Side-chain swaps in a minibinder against a DUF2188 protein

The target is a DUF2188 domain-containing protein from Synechococcales.

Target sequence: MKQLLLLTLLLLSVPAMAAPKYRVQVRNQFGGWQQYQTVHHLPSASRSAQKRAEQTGKQHRIIDEDGNLVDLLYP

Starting minibinder: QSESERVHDRAVEISDALFEMLIASPERAAEIFELAKRLFEDVRKEHPGVDPAVIEMGYRDAVEALREILRSMQ

Folding the sequences together gives this model.
């Protein structure tokens, strides 16, 4: 009983403290990337970046804190 | 689409609009940070059934993004 309660508390606290952070970037005119947004909710970031790519004609990407490519959005 | 998903989308929309305001008028940064606070307060009032932590997360994300952009301009 007590060990199950402790395990439950640990599970509830870990996602909030370790939630992954993402950086959203747009391709600039020099072939590099300009960061404009930091998010913790990936699905909404992907939907927004895709709309922005369509509206601006510019490629977007989402990277994690380690710099790994998570999503690549095309016009 | 669930109400929670719409609030996540709204938070990202607000963050995007605030970014556009900041790059257009960086001298008004203080007003833009105050507007961010007000817009997220309005989201909370408009969505009382959504977990406040979702809205707080979106607010903190928006503010962090603005602070990073402002620093990059200096």
């Amino acid at each position: 009983m007590k060990q199950l309660l402790l395990l439950t508390l640990l599970l509830l606290s870990v996602p909030a403290m370790a939630a992954p952070k993402y950086r959203v970037q747009v391709r600039n005119q020099f072939g590099g990337w300009q960061q404009y947004q930091t998010v913790h909710h990936l699905p909404s970031a992907s939907r927004s970046a895709q709309k922005r790519a369509e509206q601006t004609g510019k490629q977007h990407r989402i990277i994690d804190e380690d710099g790994n490519l998570v999503d690549l959005l095309y016009p | 689409q669930s109400e929670s998903e719409r609030v996540h989308d709204r938070a990202v929309e607000i963050s995007d609009a605030l970014f556009e305001m900041l790059i257009a008028s960086p001298e008004r940064a203080a007003e833009i940070f105050e507007l961010a606070k007000r817009l997220f307060e309005d989201v909370r009032k408009e969505h009382p059934g959504v977990d406040p932590a979702v809205i707080e997360m979106g607010y903190r994300d928006a503010v962090e993004a603005l602070r990073e952009i402002l620093r990059s301009m200096q």

Every structure and verdict here comes from computed predictions of the interface, not from measured binding.

Q: What happens with F to I at position 19, in the binder's first helix?

A: The swap is expected to reduce affinity sharply, so the starting design remains the incumbent, the best so far. F19 rests against the target's Y36. Isoleucine still touches Y36 and adds Q37, but binder V12 loses a backbone hydrogen bond to Q37, and binder D16 loses its salt bridge with target R52. New hydrogen bonds to the target's S44 and S48 do not compensate. The aromatic ring may help seat the whole helix.

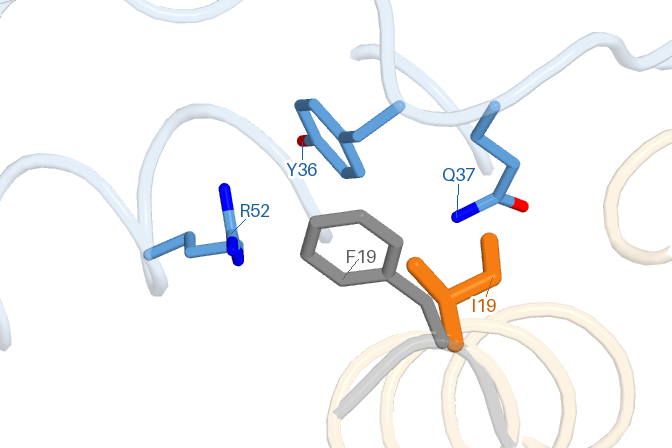
F to I at position 19 near target Y36, Q37 and R52, with the old side chain gray, the new one orange and target residues blue. The close-ups each come from a single predicted structure, whose polar contacts are dashed; only those that persist from model to model count as bonds in the text.

Q: How does V to T at position 12, on the same helix, fare?

A: This mutant is expected to reduce affinity and is set aside. Valine lies against the target's S44 and S48. Threonine keeps the S48 contact and the backbone hydrogen bond to target Q37, and it hydrogen bonds to S44. The side chains are similar in shape, so stripping water from the new hydroxyl may cost more than its bond returns.

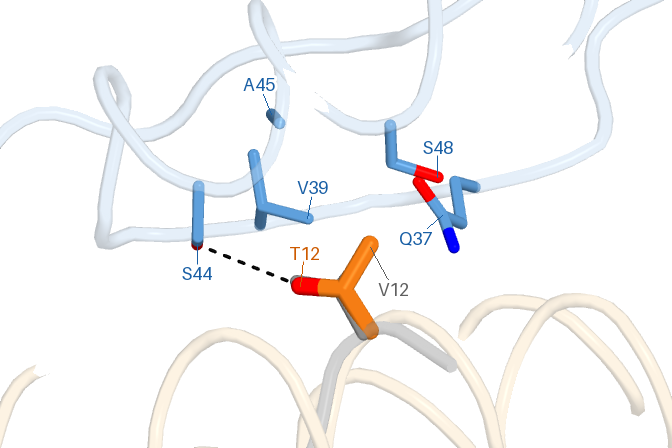
V to T at position 12, with target Q37, V39, S44, A45 and S48.

Q: What about E to I at position 64, in the third helix?

A: A large reduction in affinity is expected, and the incumbent stays. E64 forms a salt bridge with K21 in a target loop. Isoleucine offers that lysine neither a charge nor a hydrogen bond partner, and the mutant cannot be placed on the target reliably.

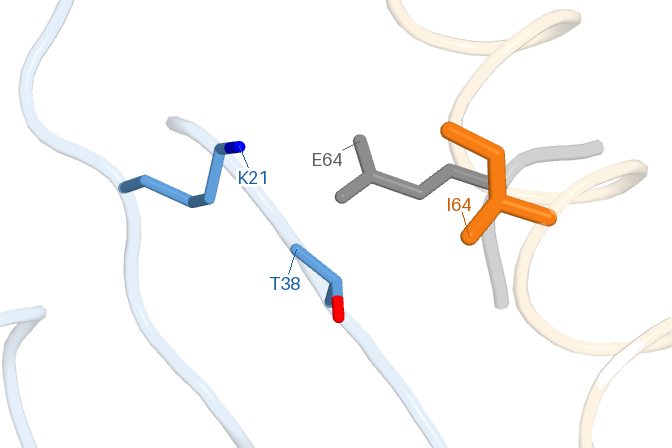
E to I at position 64, beside target K21 and T38.

Q: And E to Q at position 64?

A: It is expected to reduce affinity, so glutamate is retained. Glutamine has the same reach but no charge, and the salt bridge gives way to glancing contact with the target's K21 and T38. Binder D9 gains a hydrogen bond to target S44, yet that is not enough. Polarity alone seems a poor substitute for negative charge here.

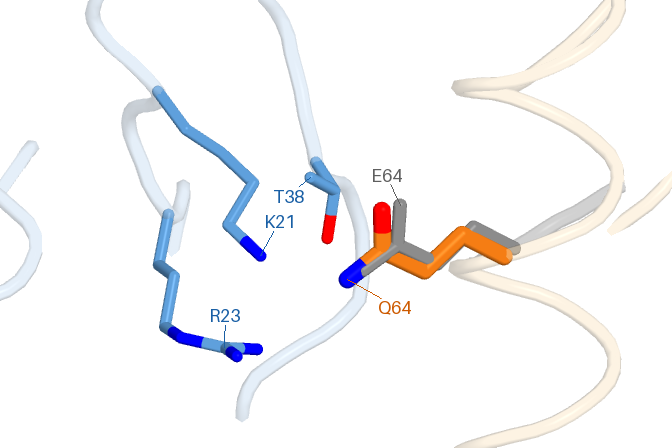
E to Q at position 64, with target K21, R23 and T38.

Q: What does D to S at position 61, a turn earlier, do?

A: Expected affinity falls steeply, and the swap is dropped. D61 nestles against the target's T38, V39 and H40, where a strand runs into a loop, and hydrogen bonds to both the backbone and side chain of H40. The mutant has no dependable binding arrangement. A short, neutral serine probably cannot reproduce the carboxylate's bonds.

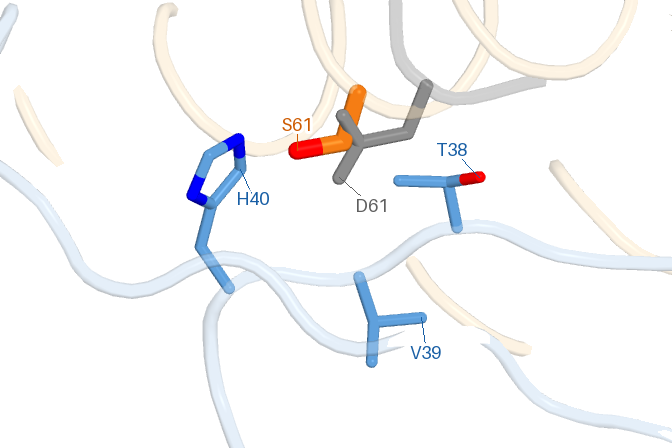
D to S at position 61, facing target T38, V39 and H40.

Q: How does A to G at position 65, also in the third helix, compare?

A: Affinity is expected to stay about the same, and the incumbent keeps its place. Alanine's methyl group sits against target Q37, whereas glycine only grazes target T38. That small packing contact appears to contribute little.

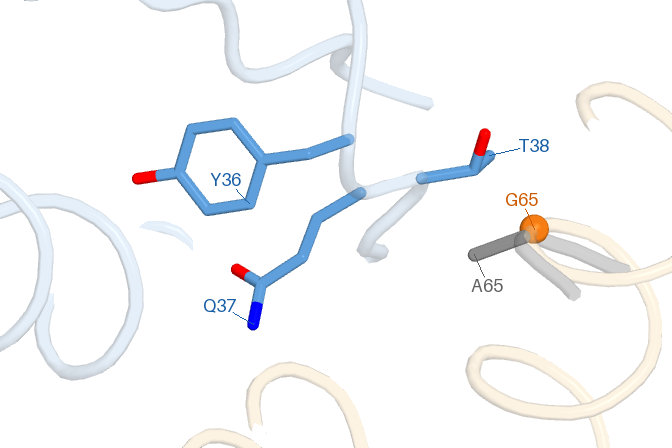
A to G at position 65, alongside target Y36, Q37 and T38.

Q: What follows from D to Q at position 61?

A: This swap is expected to reduce affinity greatly and is not kept. Aspartate's hydrogen bonds with target H40 are well defined, while the glutamine mutant has no trustworthy placement. Glutamine can form hydrogen bonds, but it is longer and uncharged, and either difference could spoil the fit.

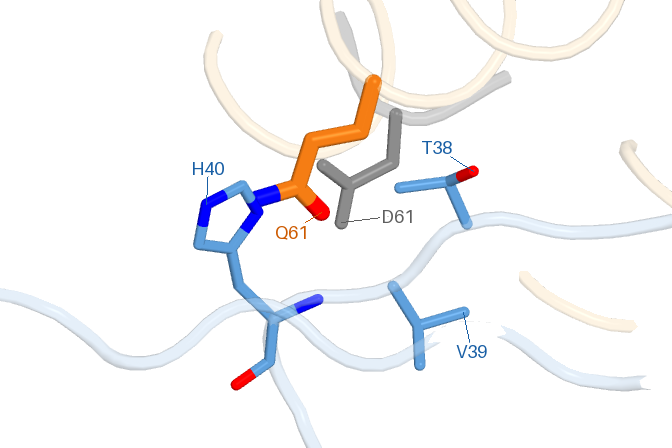
D to Q at position 61, with the mutant laid onto the incumbent's pose near target T38, V39 and H40.

Q: What about A to S at position 65?

A: The swap is expected to enhance affinity greatly, and this mutant becomes the incumbent. Serine preserves alanine's contact with target Q37 and adds a hydrogen bond to the backbone of target T38. A small hydroxyl seems well suited to reaching an available backbone group on this strand without crowding it. The gain comes despite the loss of the salt bridge between binder E5 and target R47.

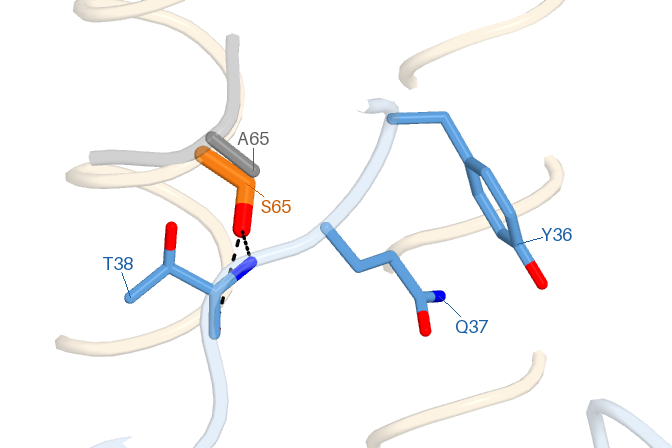
A to S at position 65, alongside target Y36, Q37 and T38.

Q: With S65 in place, what does V to A at position 12 do?

A: Little change in affinity is expected, so valine stays. Alanine only brushes the target's S44 and S48, and the backbone bond to Q37 is gone. Elsewhere, binder E5 regains target R47, binder D16 trades target R52 for S48, and binder D61 slips off target T38. These shifts may cancel out. Taken with the threonine mutant, this suggests that staying nonpolar matters more here than bulk.

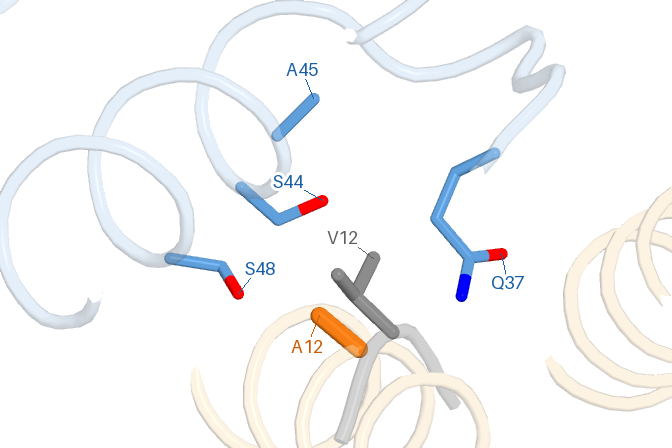
V to A at position 12, with target Q37, S44, A45 and S48.

Q: How does D to Q at position 9, in the first helix, turn out?

A: It is expected to reduce affinity severely, leaving the incumbent unchanged. D9 makes a salt bridge with R47 on the target's helix, and with glutamine the complex becomes uncertain. Since the incumbent lacks the bridge from its own E5, D9 may be the main counterweight to that arginine's charge.

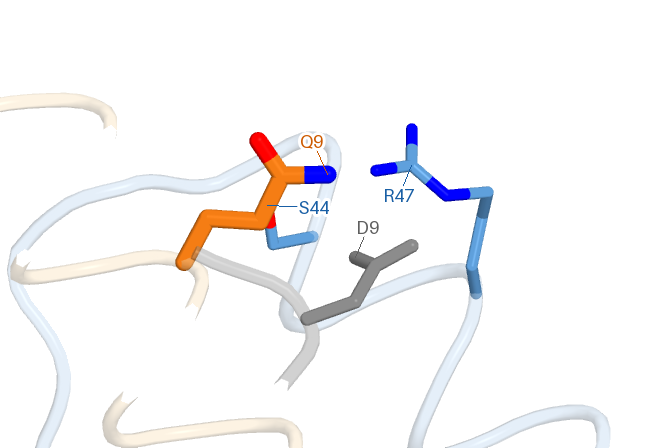
D to Q at position 9, near target S44 and R47.

Q: What is the effect of E to K at position 68, in the third helix?

A: Much lower affinity is expected, and the swap is discarded. E68 pairs with the target's R23 and hydrogen bonds to its Q35 and T38. No reliable docking arrangement emerges for the mutant. Lysine would bring a positive charge up to an arginine and cannot accept hydrogen bonds as glutamate does, which likely explains the loss.

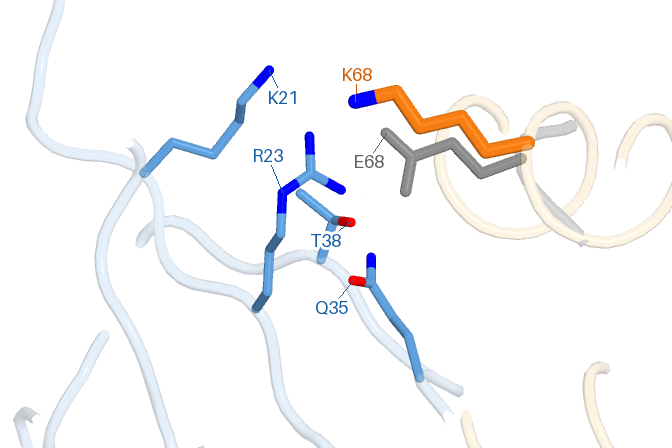
E to K at position 68, with the mutant laid onto the incumbent's pose near target K21, R23, Q35 and T38.

Q: What happens with H to E at position 8, early in the first helix?

A: The mutant is expected to reduce affinity, so histidine remains. H8 leans on H41 in a target loop. Glutamate keeps that contact and adds a hydrogen bond to H41, while binder D9 gains hydrogen bonds to target S44 and binder E13 forms a salt bridge with target K51. These added contacts do not explain the decline.

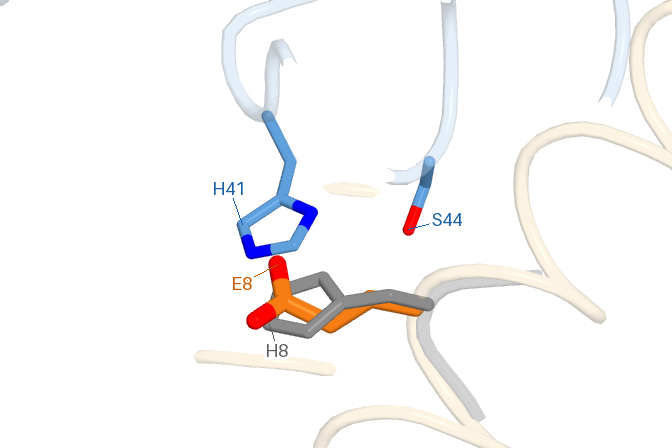
H to E at position 8, beside target H41 and S44.

Q: And D to A at position 16, farther along that helix?

A: This swap is expected to enhance affinity, and it joins S65 in a new incumbent. Aspartate's salt bridge with target R52 is replaced by alanine packing against the same residue. Binder D9 gains hydrogen bonds to target S44, and binder E13 gains one to target S48. The bridge may have been dispensable because binder E20 also pairs with R52. Alanine favors helices too, and it may let this one settle more snugly.

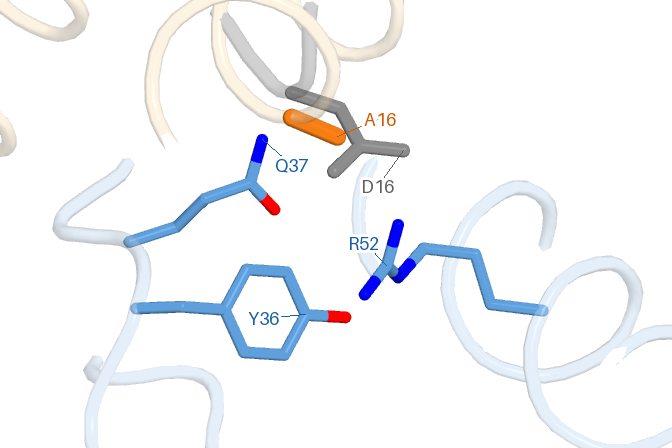
D to A at position 16, with target Y36, Q37 and R52.

Q: On this background, how does E to D at position 64 fare?

A: Expected affinity is essentially unchanged, and the incumbent keeps glutamate. E64 bridges to target K21 and lies against target T38, while the shorter aspartate makes no lasting contact. Because both neutral replacements did poorly, negative charge near this basic patch may matter more than a particular salt bridge.

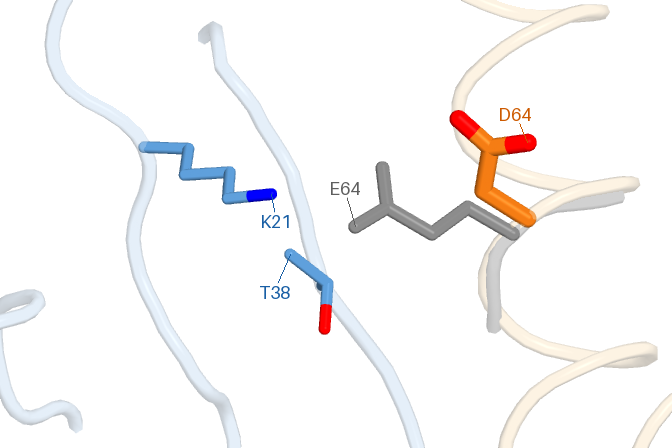
E to D at position 64, beside target K21 and T38.

Q: What does S to T at position 15, in the first helix, do?

A: It is expected to reduce affinity by a wide margin, so serine stays. S15 fits against target Q37 and hydrogen bonds to it. Threonine holds no stable contact with the target, and binder D9 loses its backbone bond to target S44. The extra methyl group may keep the hydroxyl from taking up the position it needs.

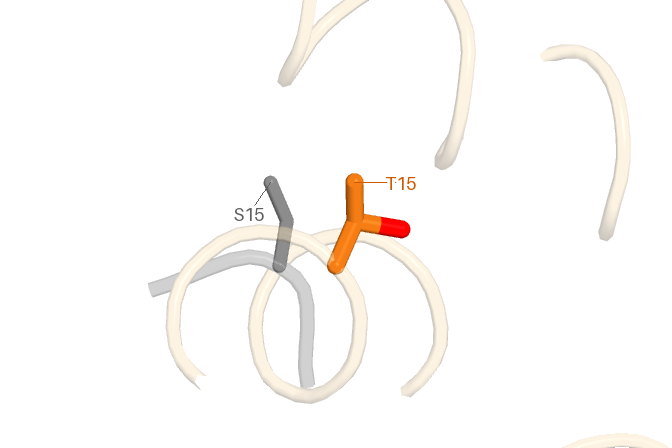
S to T at position 15, with the old binder laid onto the new pose and no target residue close enough to draw.

Q: What about I to V at position 69, late in the third helix?

A: No real shift in affinity is expected, and isoleucine is retained. Both side chains press against target Y36. Valine is a carbon smaller but apparently still gives the ring enough nonpolar surface.

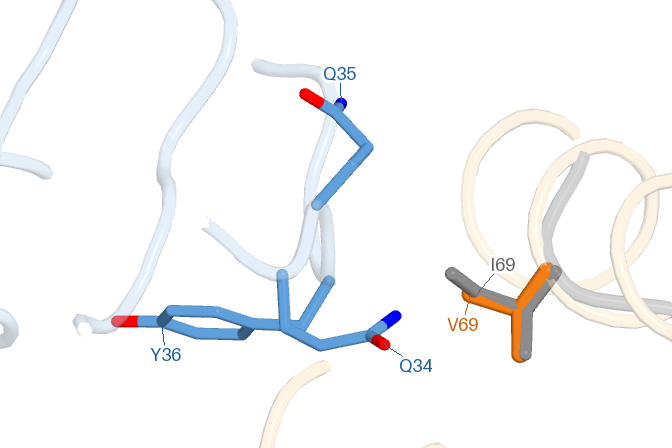
I to V at position 69, near target Q34, Q35 and Y36.

Q: How does D to N at position 61 compare with the incumbent?

A: A large reduction in affinity is expected, so aspartate stays. Asparagine still touches target T38 and hydrogen bonds to H40, but it loses the bond to the H40 backbone and the packing against V39 and H40. Binder E68 also loses its hydrogen bond to T38. With size nearly unchanged, the likely cause is the exchange of a charged oxygen, an acceptor, for a neutral donor group.

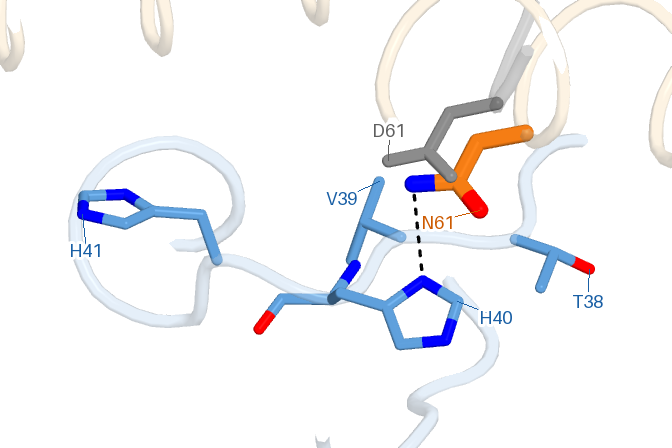
D to N at position 61, facing target T38, V39, H40 and H41.

Q: What happens with D to Y at position 61?

A: The swap is expected to reduce affinity heavily, and the incumbent stands. Aspartate's close fit around target H40 gives way to a complex that cannot be modelled with confidence. Tyrosine lacks the carboxylate, as do the other replacements here, and its ring is probably too bulky as well.

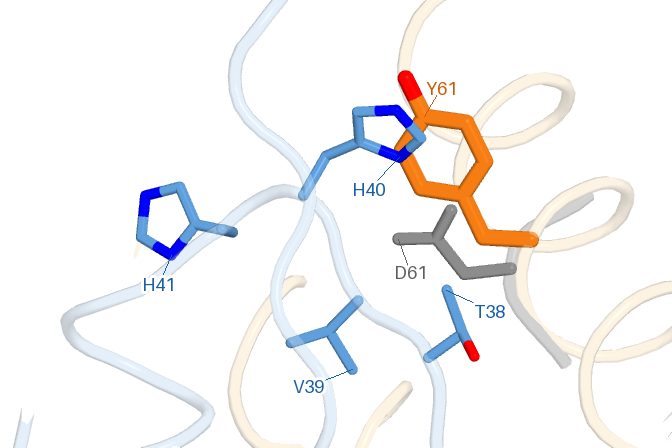
D to Y at position 61, with the mutant laid onto the incumbent's pose near target T38, V39, H40 and H41.

The best design overall carries A to S at position 65 and D to A at position 16. Together they are expected to enhance affinity greatly over the start, and the interface is predicted with confidence.

Final sequence: QSESERVHDRAVEISAALFEMLIASPERAAEIFELAKRLFEDVRKEHPGVDPAVIEMGYRDAVESLREILRSMQ

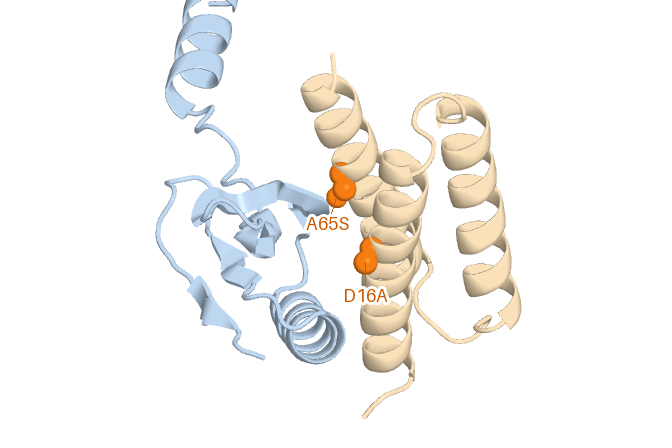
The whole final complex, with the target pale blue, the binder pale orange and the changed side chains, A16 and S65, as orange spheres.

The predictions favor a binder that meets this target with well-placed acids. Position 61 calls for aspartate against target H40, with serine, glutamine, asparagine and tyrosine all far behind. Binder D9 and E68 suit the target's R47 and R23 respectively, while position 64 accepts either acid near target K21.

Between the acids, the predictions favor small side chains: serines at binder positions 15 and 65 to hydrogen bond with the target strand at Q37 and T38, and alanine at position 16 against target R52. Around target Y36, they prefer phenylalanine at position 19 and allow isoleucine or valine at 69. Position 12 does about equally well with valine or alanine. The changes to avoid are removing the negative charge at binder positions 9, 61 or 64, reversing it at 68, and placing threonine at 12 or 15, isoleucine at 19 or glutamate at 8.